Biochemist: The target is a carboxymuconolactone decarboxylase-like domain-containing protein from Actinomycetota.

Target sequence: MATDTGRALRERAQGRKAPQLQQALVDLDGRLGQWSDEFIFGDVWDGDEMSFEDRMLVAITALAATGRTNQLRNYLHGALQDGIPADKLQSALRMLVVYVGFPGAINALQELQAAVQVHERAQR

Starting binder: SMTEDQLKAKYADQLTEEQMDKLLNIVEAQIDAAATQGPTLDELVAMAKAAAAKTGLGFVKEEVIRDAVKKLVRELGYELDTEDNRLKVLPDV

Predicted structure:
């Protein structure tokens, strides 16, 4: 069902925190929780026309560009847990220098560095 | 907020880098396990201290554990509410 698929895609996109993020969203507003499962992750993120990795890069760059740092952290953790190479993420975020300037790109790259350190330590 | 290298340098006279890595992994596990329960900073520190003691890190002072908790709460994408000092999982998509 779309709800089950949406939850699986969310877990892949945002990593092990995804169930807690969903519960917090439901607690804030039940409609937002429903739409997250059914529309966002169950529809917008579902489909074969674009790879999961490409969708992740779109989301990560958009969150970084708009300064949504907490959401950016969640997706960076999900990307690393999914096996997206850190140097690929770094290259994608570096492009933000062109579109949002050095301060925005530096902030995003600092968030990536922190997420990489957490991820690498957990792998030891 | 302190980087991992800065934290290791700050407490180099108390813990080796390997011991700090072990502590940080323990603290991370405690934060993730307790996140939905909304524990206070003090409660997280107590839980992490108890968990650390079970793995041979019982000698680690509370101030070290507290710094580790504050660092990892932020880096893992959680928040400590400024009014009640409780860990919050921010609603997100």
């Amino acid at each position: 069902m779309a709800t089950d698929t949406g939850r699986a895609l969310r877990e892949r996109a945002q990593g092990r925190k995804a169930p807690q993020l969903q519960q917090a969203l439901v607690d804030l507003d039940g409609r937002l929780g429903q739409w997250s499962d059914e529309f966002i992750f169950g529809d917008v993120w579902d489909g074969d026309e674009m790879s999961f990795e490409d969708r992740m890069l779109v989301a990560i760059t958009a969150l970084a560009a708009t300064g949504r740092t907490n959401q950016l952290r969640n997706y960076l953790h999900g990307a690393l847990q999914d096996g997206i190479p850190a140097d690929k993420l770094q290259s994608a975020l570096r492009m933000l220098v062109v579109y949002v300037g050095f301060p925005g790109a530096i902030n995003a790259l600092q968030e990536l560095q922190a997420a990489v350190q957490v991820h690498e330590r957990a792998q030891r | 907020s302190m980087t991992e290298d800065q934290l290791k340098a700050k407490y180099a006279d108390q813990l080796t880098e390997e011991q700090m890595d072990k502590l940080l992994n323990i603290v991370e596990a405690q934060i993730d396990a307790a996140a939905t329960q909304g524990p206070t900073l003090d409660e997280l520190v107590a839980m992490a201290k108890a968990a650390a003691a079970k793995t041979g890190l019982g000698f680690v002072k509370e101030e070290v554990i507290r710094d580790a908790v504050k660092k990892l709460v932020r880096e893992l994408g959680y928040e400590l509410d400024t009014e009640d000092n409780r860990l919050k999982v921010l609603p997100d998509v």

Structural biologist: Every structure and binding outcome here is a computational prediction, and none comes from an assay.

Biochemist: Binder loop residue D92 packs against the target's L21 and Q71 and hydrogen-bonds to N74 and, through its backbone, R10. Does D92T bind more tightly or more loosely?

Structural biologist: Neither; predicted binding is about the same. Threonine keeps the R10 bond and trades the target's N74 and L21 for a hydrogen bond to Q71, apparently an even exchange. The starting design remains our template, the best design so far, on which each variant is built.

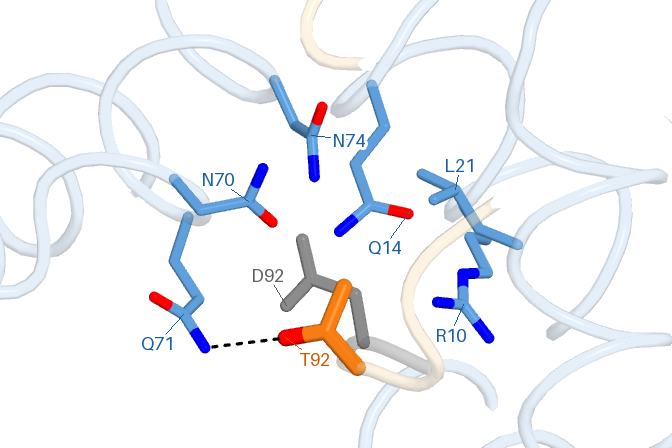
D92T near target R10, Q71 and N74, with the old side chain gray, the new one orange and target residues blue. Here and below, any dashes link polar atoms that lie close in one sampled model; the text counts only contacts that most of the models share.

Biochemist: In the same loop, L90 rests against the target's N70. Is L90P worth making?

Structural biologist: Not for binding; no change is expected. Proline only grazes the target's L21 and A24, while binder E79 picks up a hydrogen bond to N70. The leucine seems dispensable, but the template stays.

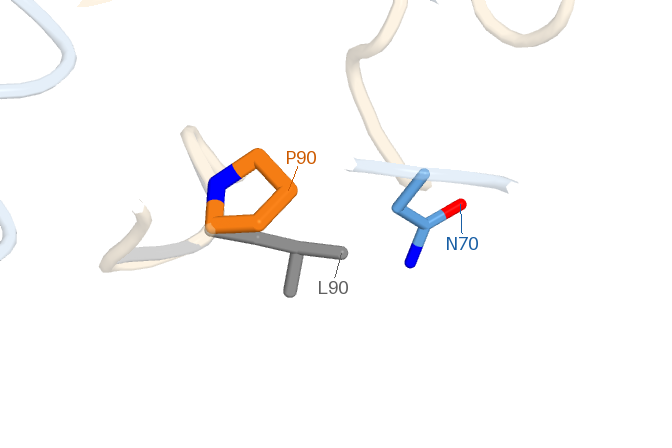
L90P beside target N70.

Biochemist: Back to D92 and its hydrogen bond to the target's N74. Does D92E compromise recognition?

Structural biologist: No, predicted recognition is essentially unaffected. The longer acid hydrogen-bonds to the target's N70 and the backbone of Q71 instead, and the R10 bond survives. This polar patch seems to offer interchangeable partners. We keep aspartate.

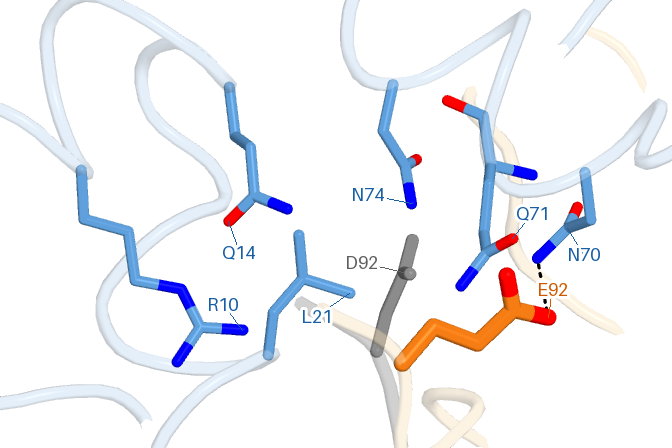
D92E among target R10, N70, Q71 and N74.

Biochemist: L72, in the binder's fourth helix, just brushes the target's V118 and R121. Would L72M lose grip?

Structural biologist: No, its modelled grip stays about the same. Flexible methionine does settle against V118, but that extra packing brings no evident benefit, so the template is unchanged.

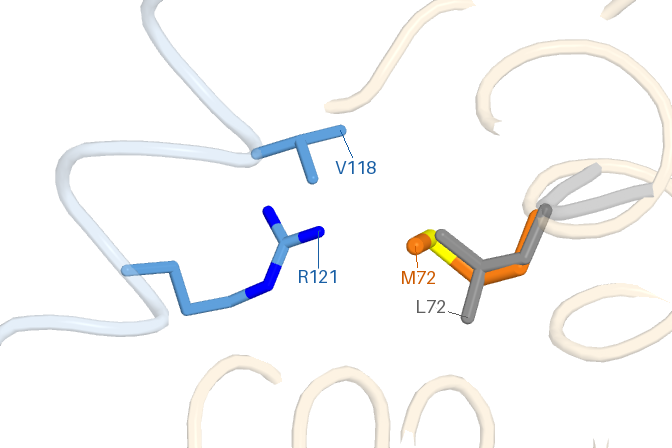
L72M near target V118 and R121.

Biochemist: G77, in the loop after that helix, makes a backbone hydrogen bond to the target's K17. If I order G77S, should I expect better or worse binding?

Structural biologist: Better; predicted binding improves. Serine keeps the K17 bond, adds a hydrogen bond to the backbone of target N70 and packs against R73. A small hydroxyl side chain probably anchors the loop where glycine had none to offer. G77S joins the template.

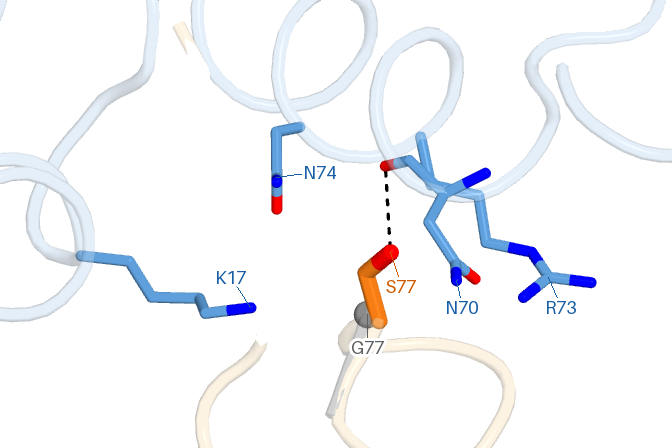
G77S with target K17, N70, R73 and N74.

Biochemist: Next door, binder Y78 lies against the target's K17 and hydrogen-bonds to Q20. Is Y78W tighter or looser than the template?

Structural biologist: Looser, by prediction. The model cannot place this variant reliably, so I can't describe new contacts. Tryptophan is bulkier and lacks tyrosine's hydroxyl, either of which might matter. Tyrosine stays.

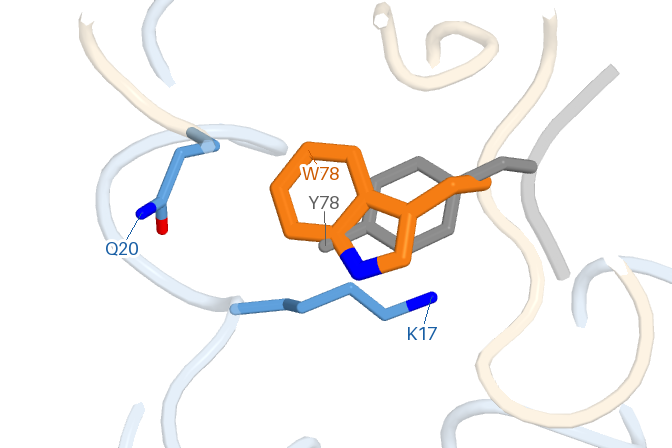
Y78W by target K17 and Q20.

Biochemist: L76 ends the fourth helix, and its backbone also bonds to the target's K17. What about L76I, is that worthwhile?

Structural biologist: Probably not; binding is predicted to fall. Isoleucine keeps that bond and even adds packing on target V118, so the contacts don't explain the loss. Branching close to the backbone may sit poorly in this helix. We retain leucine.

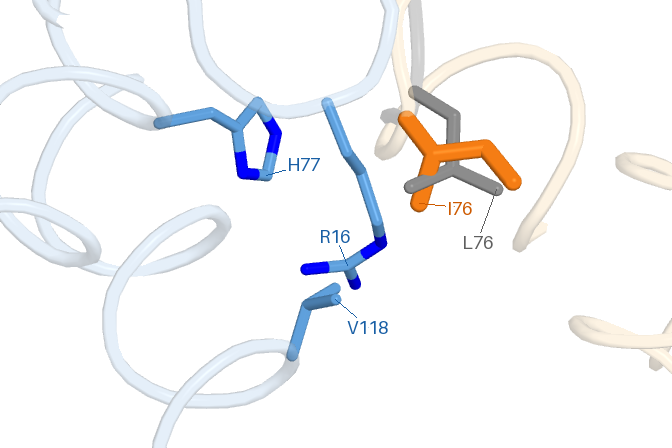
L76I near target R16, H77 and V118.

Biochemist: E28, in the binder's second helix, forms salt bridges with the target's R16 and R121. Does E28D harm recognition?

Structural biologist: No, recognition is predicted to improve. Aspartate keeps only the R16 bridge in this model, and binder D32 switches from R16 to a hydrogen bond with target Q20. Perhaps the shorter acid lets the helix seat better while still pairing with arginine. E28D is carried forward.

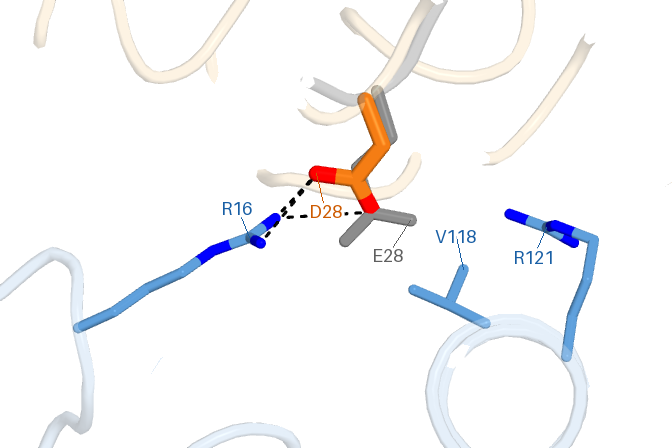
E28D with target R16, V118 and R121.

Biochemist: So D28 now pairs with the target's R16. Would D28Y loosen the grip?

Structural biologist: Yes, the computed grip loosens greatly. Tyrosine hydrogen-bonds to R16 and packs on the target's V118, R121 and A122, while binder E4 loses its salt bridge to R124. Added packing seems a poor substitute for negative charge beside these arginines. Aspartate stays.

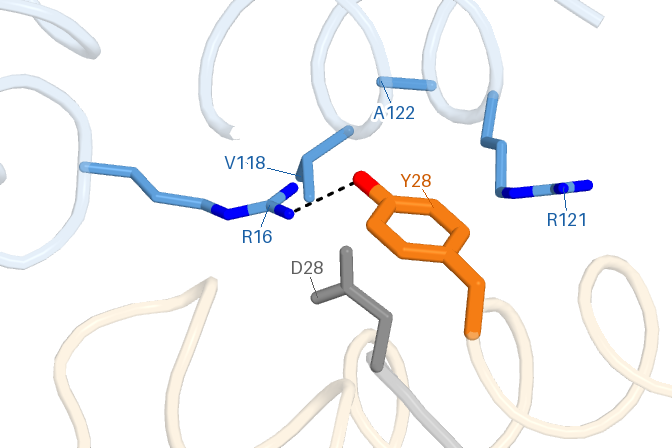
D28Y among target R16, V118, R121 and A122.

Biochemist: E75, in the fourth helix, packs on the target's A114 and makes a backbone bond to its H77. Would E75Q bind better or worse?

Structural biologist: Worse; predicted binding drops. Glutamine keeps those contacts, hydrogen-bonds to the backbone of A114 and reaches target V118. Binder E4 loses its bridge to R124, but the contacts give no clear explanation. The edit is set aside.

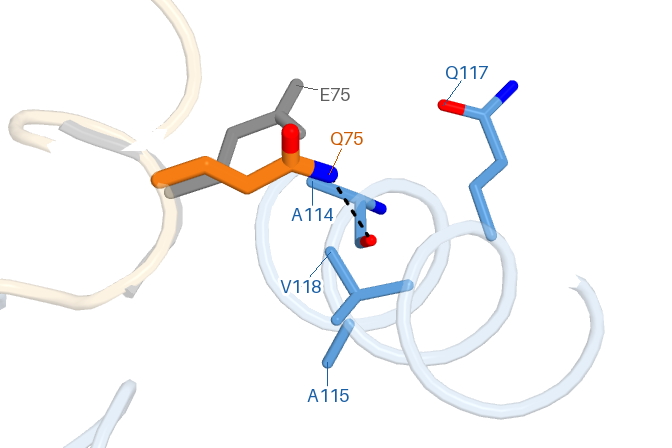
E75Q beside target A114, A115, Q117 and V118.

Biochemist: In the current template, D92 hydrogen-bonds to the target's R10, Q14 and N74 and packs on L21 and Q71. Does D92E bind more tightly or more loosely in this setting?

Structural biologist: Neither; the prediction is again about level. Glutamate hydrogen-bonds to and packs on target Q71. The backbone bond to R10 persists with every residue tried here, which may explain the tolerance. The template stands.

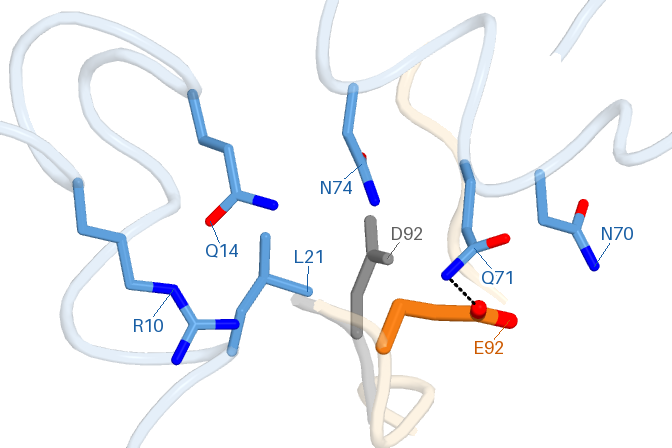
D92E with target R10, Q14, Q71 and N74.

Biochemist: D32, in the second helix, hydrogen-bonds to the target's Q20 through both side chain and backbone. Is D32E worth a try?

Structural biologist: Probably not; a loss of binding is expected. Glutamate gains a salt bridge with target R16 but gives up the side-chain bond to Q20, and binder N25 loses its bond to the backbone of R121. The shorter reach probably suits Q20 better, so we keep D32.

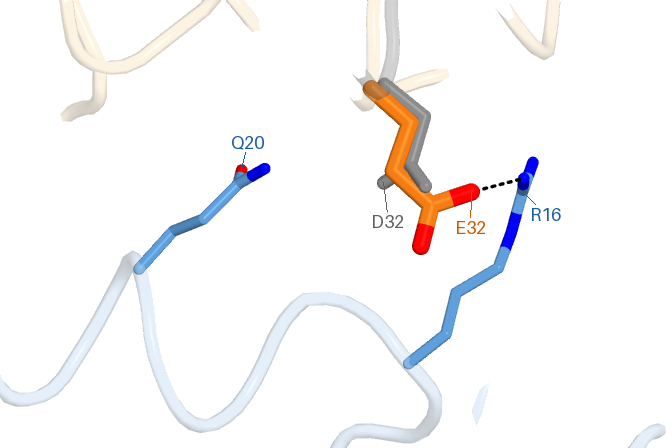
D32E near target R16 and Q20.

Biochemist: K8, in the first helix, sits close to the target's R124, positive beside positive. Does K8M compromise recognition?

Structural biologist: No, the model shows about the same recognition. Methionine makes no lasting contact with the target, and binder E4 loses its bridge to R124. Either the repulsion is mild or that loss offsets its removal. Lysine remains.

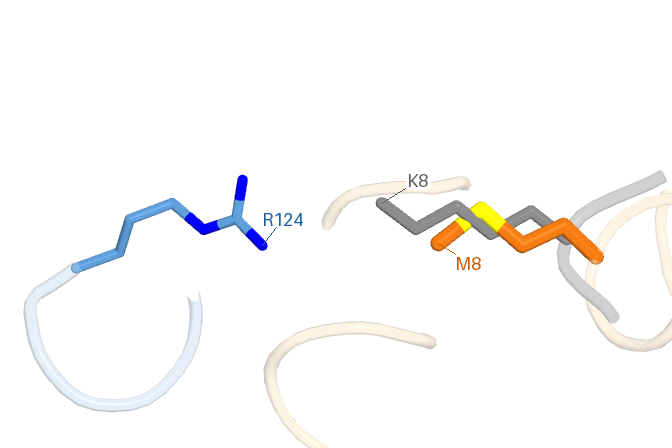
K8M near target R124.

Biochemist: Return to D28 and its salt bridge with the target's R16. Would D28S lose grip?

Structural biologist: Yes, the predicted loss is large. Serine hardly reaches target R121, and binder D32 turns to R16, abandoning Q20. With both a small and a large neutral residue faring badly, the charge looks essential here, and it may also free D32 for Q20. D28 stays.

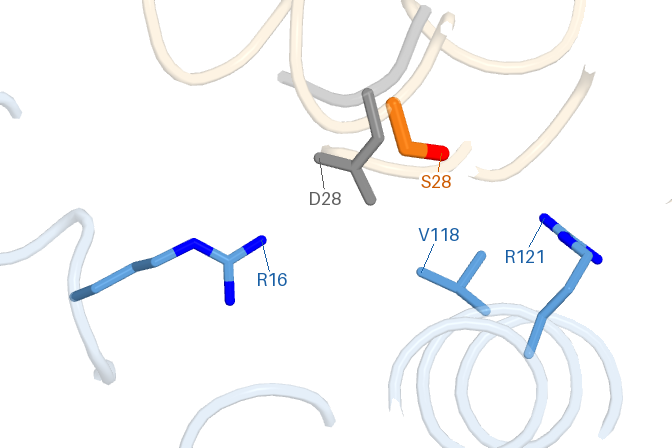
D28S with target R16, V118 and R121.

Biochemist: V89, in the binder's terminal loop, packs on the target's Q20, L21 and A24. If I order V89A, is it better or worse than the template?

Structural biologist: Far worse, as predicted. No dependable bound arrangement emerges, so there are no new contacts to read. Trimming valine presumably leaves that largely hydrophobic patch poorly covered. We keep valine.

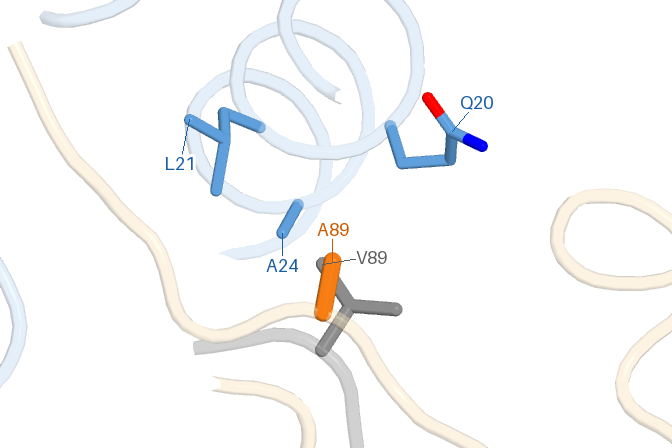
V89A by target Q20, L21 and A24.

Biochemist: E75 still lies against the target's A114, its backbone bonded to H77. Is E75L tighter or looser?

Structural biologist: Tighter, in the prediction. Leucine keeps the H77 bond and packs on target V118, while binder T3 gains contacts with Q113, A114 and Q117. Glutamine also removed the charge and reached V118, yet fared worse, so the benefit likely comes from a fully nonpolar side chain on this hydrophobic surface. E75L enters the template.

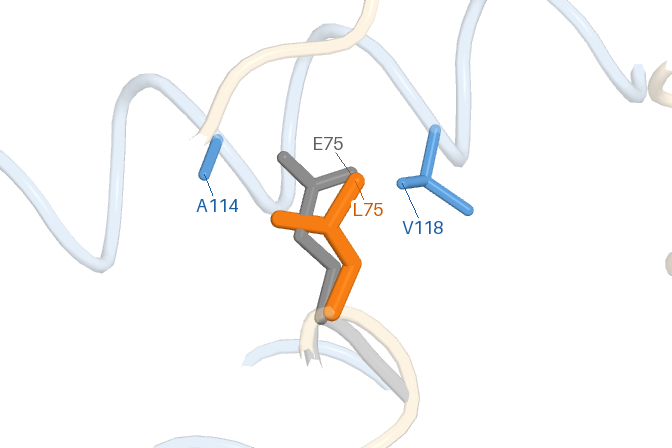
E75L beside target A114 and V118.

Biochemist: K71, in the binder's fourth helix, has no consistent contact with the target. Is K71Q worth it?

Structural biologist: Probably, yes; a gain in binding is predicted. Glutamine makes no stable contact either, and binder T3 loses packing on the target's Q113 and Q117, so the contacts don't account for it. Shedding a positive charge might help against an arginine-rich surface, though K8M gave no such gain. K71Q is carried forward.

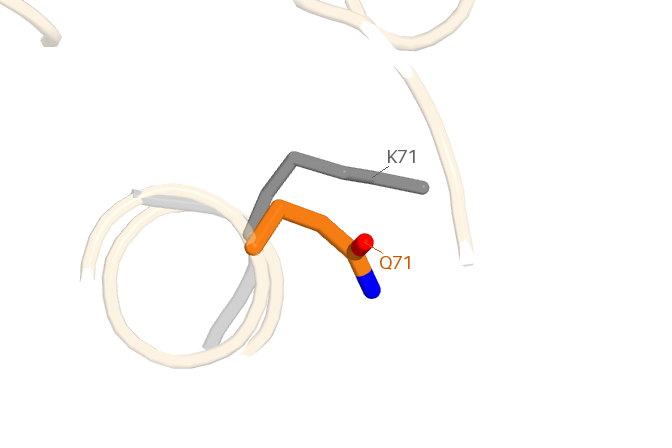
K71Q, with no target residue close enough to be drawn.

Biochemist: V89 still covers the target's Q20, L21 and A24. Does V89G impair recognition?

Structural biologist: Yes, predicted recognition suffers. Glycine scarcely touches A24, and binder D32 loses its hydrogen bonds to target Q20. As with alanine, lost hydrophobic packing is the likely cause. The drop is smaller than alanine's, but the templates differ, so the comparison is loose. Valine stays.

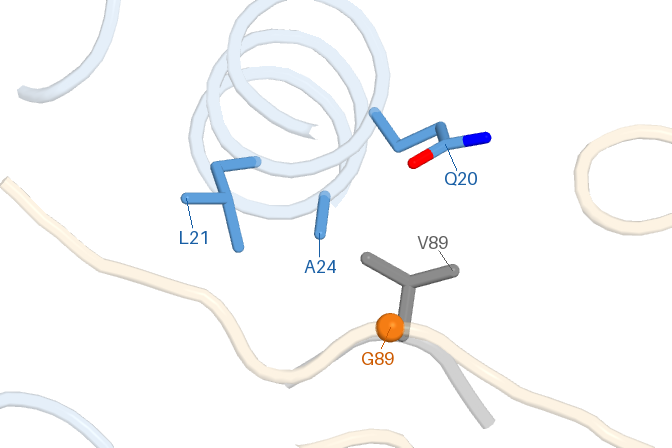
V89G by target Q20, L21 and A24.

Biochemist: Which design comes out best overall?

Structural biologist: The one carrying E28D/K71Q/E75L/G77S. It is predicted to bind far better than the start, and its interface is modelled with confidence.

Final binder: SMTEDQLKAKYADQLTEEQMDKLLNIVDAQIDAAATQGPTLDELVAMAKAAAAKTGLGFVKEEVIRDAVKQLVRLLSYELDTEDNRLKVLPDV

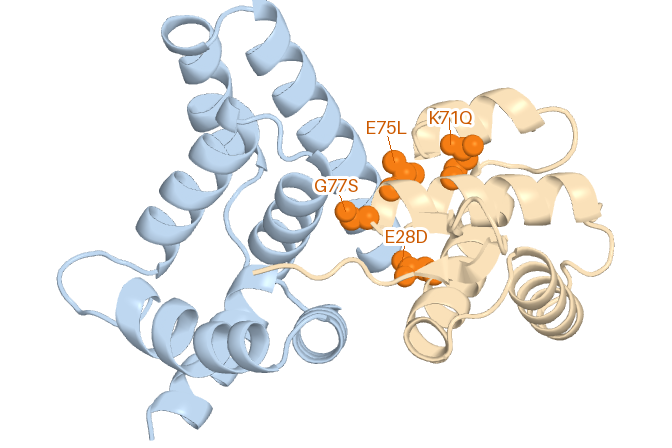
The whole final complex, with the target pale blue, the binder pale orange and the side chains that differ from the start as orange spheres.

Biochemist: What does this target want from a binder?

Structural biologist: The predictions favor short acids on the second helix: binder D28 pairs with the target's R16 and, in the final model, R121, while D32 hydrogen-bonds to Q20. They favor hydrophobic side chains at binder position 89, where valine covers the target's L21 and A24, and at 75, where leucine meets V118. Between these, binder L76, S77 and Y78 hold the target's K17, with the serine also reaching N70 and the tyrosine Q20. Glutamine is preferred to lysine at binder position 71, for unclear reasons.

Binder positions 8, 72, 90 and 92 tolerate the substitutions tried. The predictions argue against a neutral residue at 28, anything smaller than valine at 89, a longer acid at 32, glutamine at 75, isoleucine at 76 and tryptophan at 78. Several of those add contacts and still lose predicted binding, so matching charge, reach and polarity to each patch seems to count for more than touching more of the target.